The target is an ECF-subfamily RNA polymerase sigma-70 factor from Bacteroidota, possibly a single domain of it.

Target sequence: MAEHVNDTFMQQLNQHLGIAHKVCGLYFDDAEEKQDVIQEMLYQLWRSYPGFDGRSKFSTWMYRVCLNTALTYRRKERKHQSQPLSPGHHQIPDEPAGHQEESIKQLHAAIATLSPLNKAVVLLYLEDLRYEEIAQVTGLTKSNVSVRLVRIKKELEKMLKKQENPYSHANPR

Starting minibinder: MTEEEKEKKIKKFFKAMRKMEKRFLKKLEKRKEKGEIDEEDVKILLEAYYRFFLDSFYRVLKKLR

Computed backbone of the complex, before any changes:
Amino acid sequence: MAEHVNDTFMQQLNQHLGIAHKVCGLYFDDAEEKQDVIQEMLYQLWRSYPGFDGRSKFSTWMYRVCLNTALTYRRKERKHQSQPLSPGHHQIPDEPAGHQEESIKQLHAAIATLSPLNKAVVLLYLEDLRYEEIAQVTGLTKSNVSVRLVRIKKELEKMLKKQENPYSHANPR
Amino acid sequence: MTEEEKEKKIKKFFKAMRKMEKRFLKKLEKRKEKGEIDEEDVKILLEAYYRFFLDSFYRVLKKLR
């Protein structure tokens, strides 16, 4: 019987439920689809928990399982849909209008334009995972993580500058 | 936000939750019929989903404050 595994799994899961929320919010907008993905995440977490050896933190392992589940689900759904994919539409949490809230909204919109893998790299970076941990979760090398983050920062900066005008050049216009 | 708007959001959340709980149970019963999981696994996964939904509900409540 798996009584000790049950209790330990539930304790760790309860401490890290935010991971599932963050991963789902990164890739999916539809509320019912998010719940379908959550259900699949829980299934995969429980099914693969006996193989968790504790060499990494539970949270790092959970990020790996949840990200793999979300990306696999997303690929399967794109395969069954003939419609053009328009990623980047998140059912956004209520962000009231304002200076800084509008800038945060613009940042989230810019992140939404990244490739699925680069979205994962950015998420994990913002969650303060070390580059080694990001590499473990994504299957990338540590140096590839570093290169991607440099490029992502440049792409995000470029996107945010295009939407901002107050200090831009006045020259050719 | 008005108290009425908050109450409507909460009711909509519970309605969606009940629908998704039924959907999860159907999926789990199919996996059990295929021999992929047993009855104990179903109980564990249902509890995990209940805990996730309670956490999701708490997060909704925090946003309404």

All structures and binding effects described here are computed, not measured.

The first variant is F24M/D41E/I44L/F52W. In the starting design, F24 lies against target Q39, D41 hydrogen-bonds to target W46, I44 meets target N6 and W46, and F52 rests among target L17, A20, H21 and I38. The variant badly underperforms in silico and yields no reliable bound model. Tryptophan may be too bulky at 52, but no change is isolated.

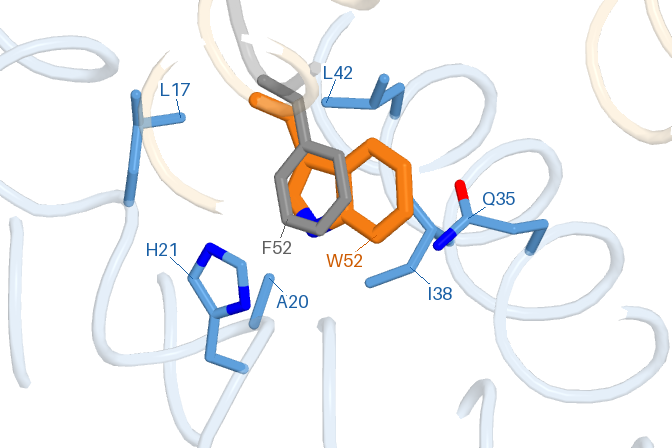
F52W overlaid on the earlier pose near target L17, A20, H21 and I38, with the old side chain gray, the new one orange and target residues blue. These views use one predicted model apiece and draw its polar contacts as dashes; some don't hold up in repeat predictions, and the text doesn't count them.

R23I/D41E replaces an arginine that forms salt bridges with target E32 and D36, along with the aspartate bonded to target W46. It is expected to be a far weaker binder than the start, and its position on the target is uncertain. Isoleucine cannot pair with acids, though the longer side chain at 41 may also contribute.

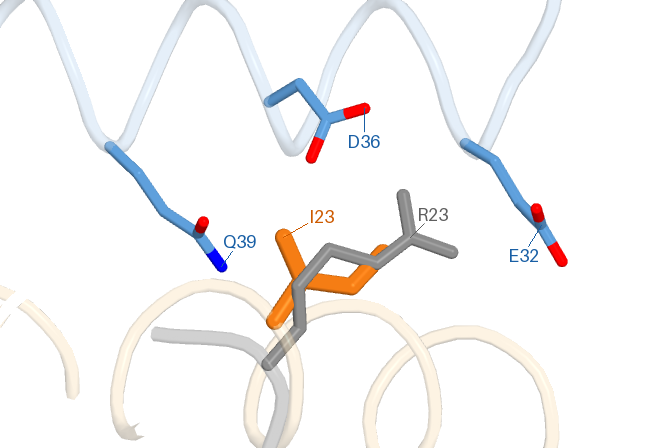
R23I overlaid on the earlier pose, with target E32, D36 and Q39.

R23M/F24L/F52Y/D55N alters the same arginine, both phenylalanines already described, and D55, which touches target L17 and hydrogen-bonds to target H21. This combination underperforms by a wide margin in silico, with no dependable pose. The missing charge at 23 is one suspect among four changes.

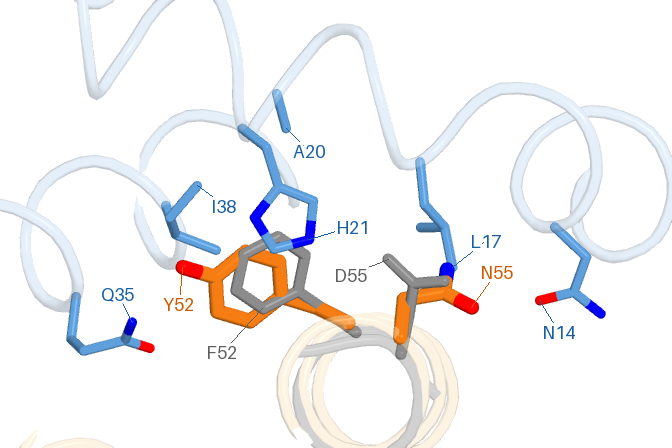
F52Y and D55N overlaid on the earlier pose, near target N14, L17, H21 and I38.

R23N changes only the arginine that bridges target E32 and D36. A much weaker binder is predicted. The asparagine merely grazes target Q39, and binder L45 loses contact with target L42. Since hydrophobic and neutral polar replacements all fare poorly, this acidic patch probably calls for a long, positively charged side chain.

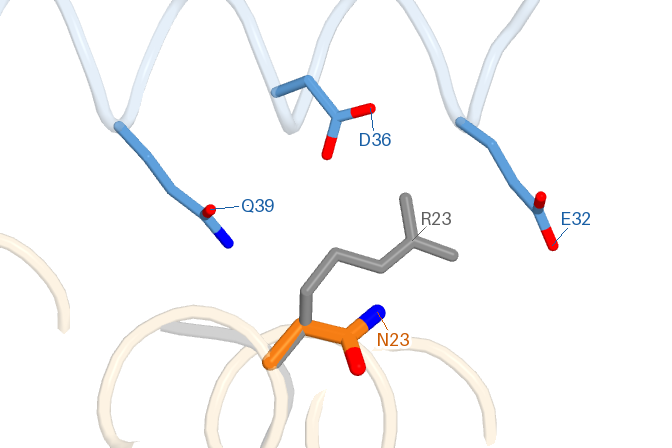
R23N with target E32, D36 and Q39.

In Y49F/K63R, the original tyrosine hydrogen-bonds to target Q35 and sits against target I38, Q39 and L42, while K63 has no lasting target contact. The pair heavily underperforms the start in silico and cannot be placed with confidence. Loss of the tyrosine hydroxyl is the likelier cause, although it is not tested separately.

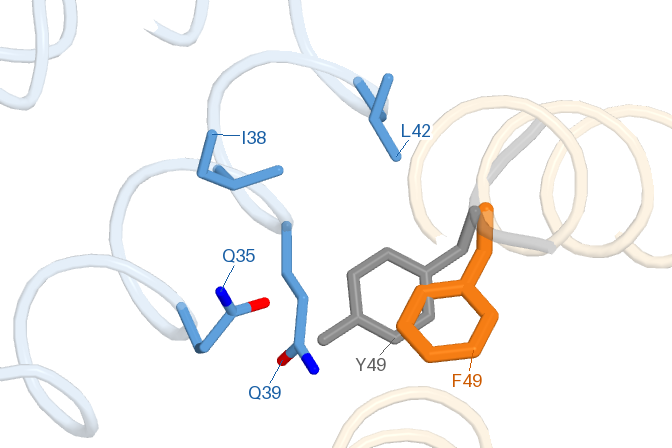
Y49F with target Q35, I38, Q39 and L42.

F52Y adds a hydroxyl to the ring lying among target L17, A20, H21 and I38. The variant outperforms the start in silico and becomes the current lead. Y52 retains only the contacts with target H21 and I38, so the contacts do not explain the gain; a more polar ring may suit the neighboring histidine. The poor result of the earlier variant containing F52Y thus probably involves its other changes.

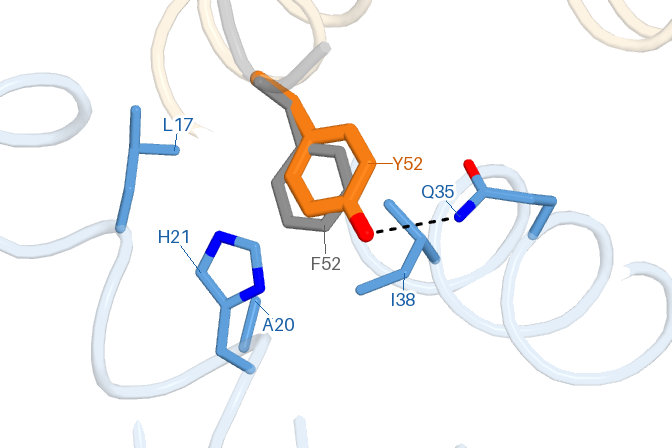
F52Y with target L17, A20, H21, Q35 and I38.

M20Y replaces a methionine that, in the current lead, touches target E32 and Q35 and hydrogen-bonds to target Q39 through backbone. Predicted binding is essentially unchanged, and the change is set aside. Tyrosine reproduces all these contacts, suggesting that either large side chain can cover this polar surface.

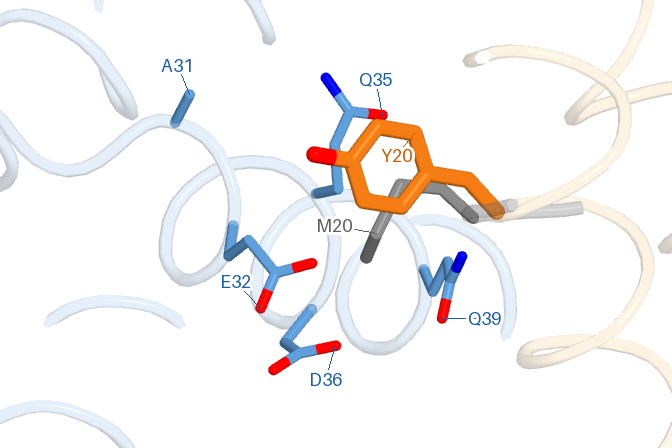
M20Y with target A31, E32, Q35, D36 and Q39.

R18E/E47Q reverses a charge that has no stable target partner and neutralizes a glutamate lying on target M10. It is expected to be a stronger binder than the current lead, and both changes are carried forward. E18 stays off the interface, Q47 still touches target M10, and binder E36 loses a backbone hydrogen bond with target R47. A neutral amide may sit better on methionine, but the contacts reveal no cause and neither change can be credited alone.

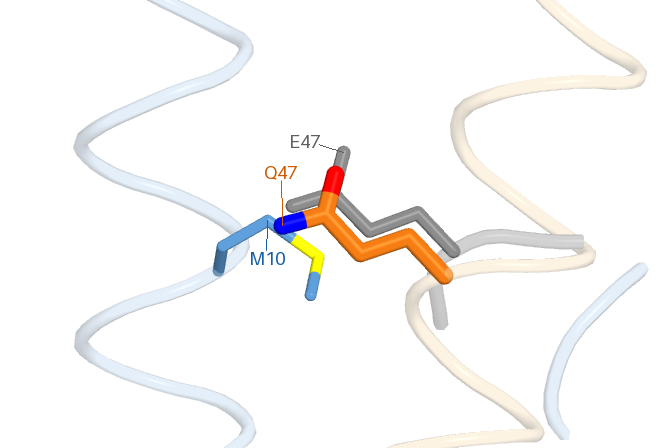
E47Q with target M10.

M20Y/E21K combines a charge reversal away from the interface with replacement of M20, which here touches target Q35 and keeps its backbone bond to target Q39. The variant matches the current lead in silico and is not adopted. Y20 adds packing and a hydrogen bond with target E32, binder I37 reaches target R47, and K21 finds no partner. These extra contacts appear to be worth little.

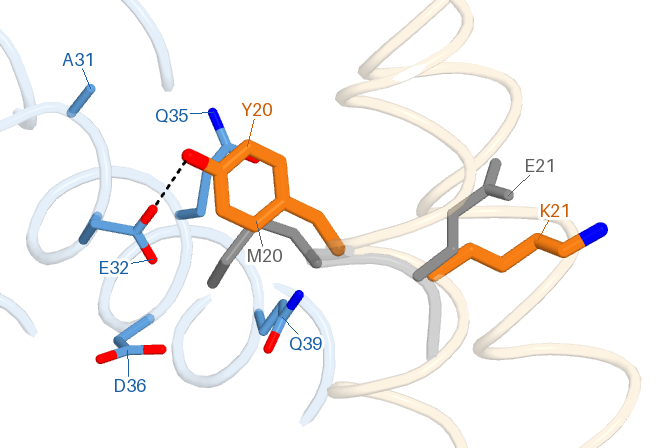
M20Y and E21K, with target A31, E32, Q35, D36 and Q39.

E40A shortens a binder glutamate that only brushes target N6. The expected binding strength is about the same, so the current lead stands. Alanine makes no persistent contact, implying that this peripheral side chain contributes little.

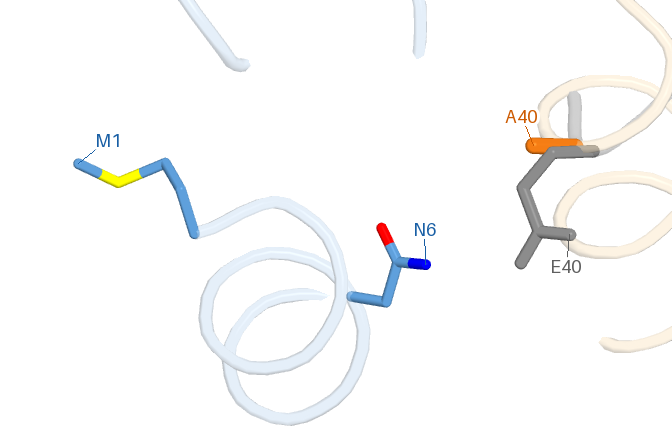
E40A with target M1 and N6.

K11E/M17H/M20Y/E21K changes three residues without regular target contacts, plus the methionine beside target Q35 and Q39. In silico it outperforms the current lead and replaces it, with all four changes kept. Y20 touches target E32 and Q35 and preserves the backbone bond, the other three remain off the interface, and binder Y49 loses contact with target I38. Because M20Y/E21K alone is neutral, K11E, M17H or both seem to be needed, perhaps acting through the binder's fold or charge distribution.

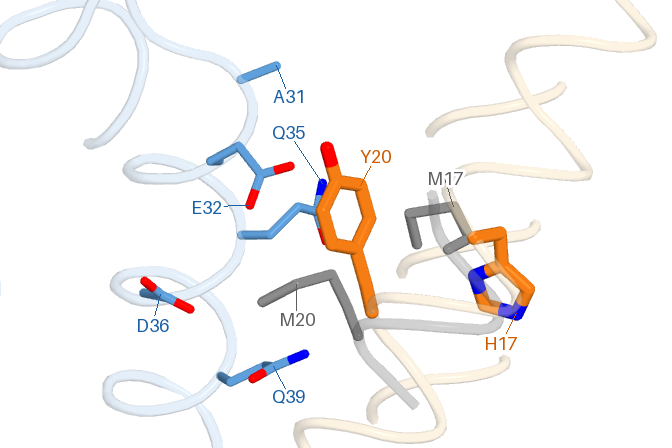
M20Y and M17H, with target A31, E32, Q35, D36 and Q39.

R31I replaces an arginine that forms a salt bridge with target E40 and lies against target Y43. The prediction is a far weaker binder, for which no trustworthy pose emerges. Isoleucine is shorter and uncharged, so the arginine's reach and charge probably anchor this end of the first helix.

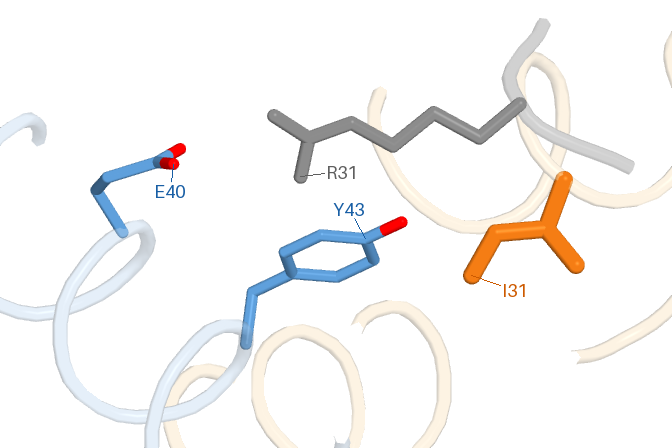
R31I overlaid on the earlier pose, with target E40 and Y43.

A48I enlarges a small residue facing target M10 and L42. The variant performs on a par with the current lead in silico and is not retained. Isoleucine additionally reaches target F9, L13 and W46, and binder Y52 gains contact with target L42 and a hydrogen bond to target Q35. However, binder E40 and Y49 lose their hydrogen bonds to target N6 and Q35, and binder D41 stops packing against target W46. Better filling of the hydrophobic pocket seems to be offset by shifts around it.

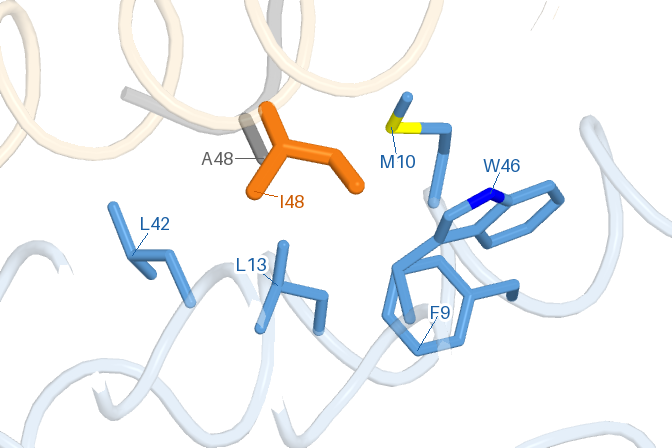
A48I with target F9, M10, L13, L42 and W46.

K19R/F24Y/E36R/Y52K alters four sites: K19 pairs with target E32, F24 touches target Q39, E36 skims target Y43 and R47, and Y52 rests on target H21 and I38. It underperforms the current lead severely in silico, leaving the binding mode unresolved. Lysine at 52 would trade a ring for a charge in a largely hydrophobic site, and arginine at 36 might repel target R47, but the effects cannot be separated.

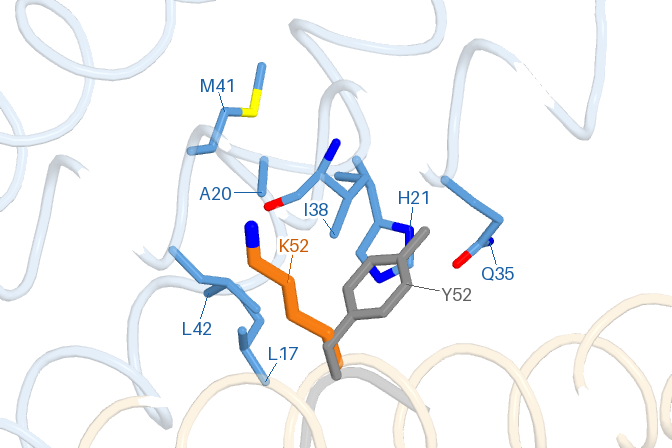
Y52K overlaid on the earlier pose, near target L17, H21, I38 and L42.

A48Q/R51G replaces the alanine facing target M10 and L42 and an arginine now lying against target N14. Much weaker binding is expected, and no credible complex is obtained. Since isoleucine is tolerated at 48, glutamine's polarity is a more plausible problem than its size. Glycine could also destabilize the second helix.

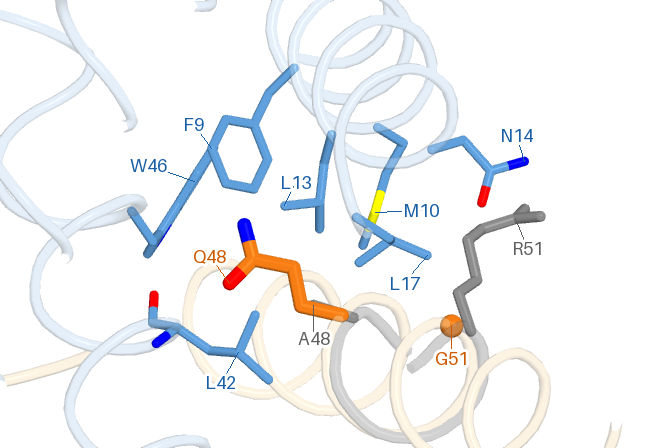
A48Q and R51G overlaid on the earlier pose, near target M10, L13, N14 and L42.

D55E lengthens the aspartate that touches target L17 and hydrogen-bonds to target H21. The variant is predicted to bind about as well as the current lead, which is kept. Glutamate touches both residues without the hydrogen bond, suggesting that this bond is dispensable.

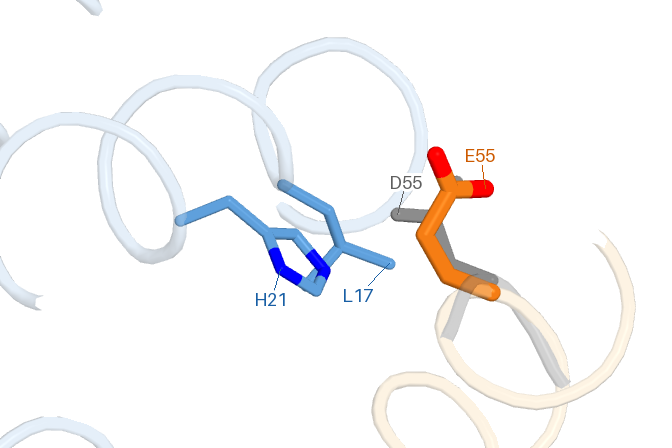
D55E with target L17 and H21.

The best design overall carries K11E/M17H/R18E/M20Y/E21K/E47Q/F52Y. It far outperforms the start in silico, and its interface is modelled with confidence.

Final sequence: MTEEEKEKKIEKFFKAHEKYKKRFLKKLEKRKEKGEIDEEDVKILLQAYYRYFLDSFYRVLKKLR

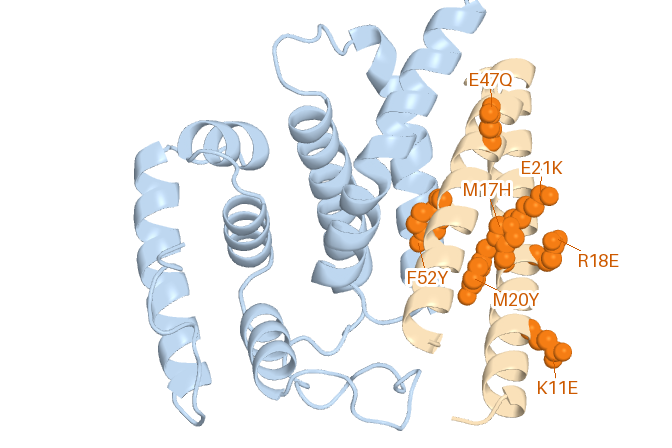
The final complex, with the target pale blue, the binder pale orange and side chains that differ from the start as orange spheres.

The predictions favor a binder whose first helix presents long, basic side chains to the target's acids: R23 to target E32 and D36, R31 to target E40, and K19 to target E32. Single changes support the importance of both arginines. On the second helix, binder I44, L45 and A48 cover the hydrophobic surface formed by target M10, L42, Y43 and W46, with binder D41 bonded to target W46. Tyrosine is favored at binder position 52, against target H21 and I38, and probably at 49, beside target Q35.

Binder positions 20, 40 and 55 tolerate the alternatives tried, and 48 accepts alanine or isoleucine, but extra contacts alone do not bring stronger predicted binding. Residues away from the interface also appear to matter. The clearest thing to avoid is replacing R23 or R31 with an uncharged residue. Tryptophan or lysine at 52, phenylalanine at 49, glutamine at 48 and glycine at 51 are also disfavored, though only on evidence from combined changes.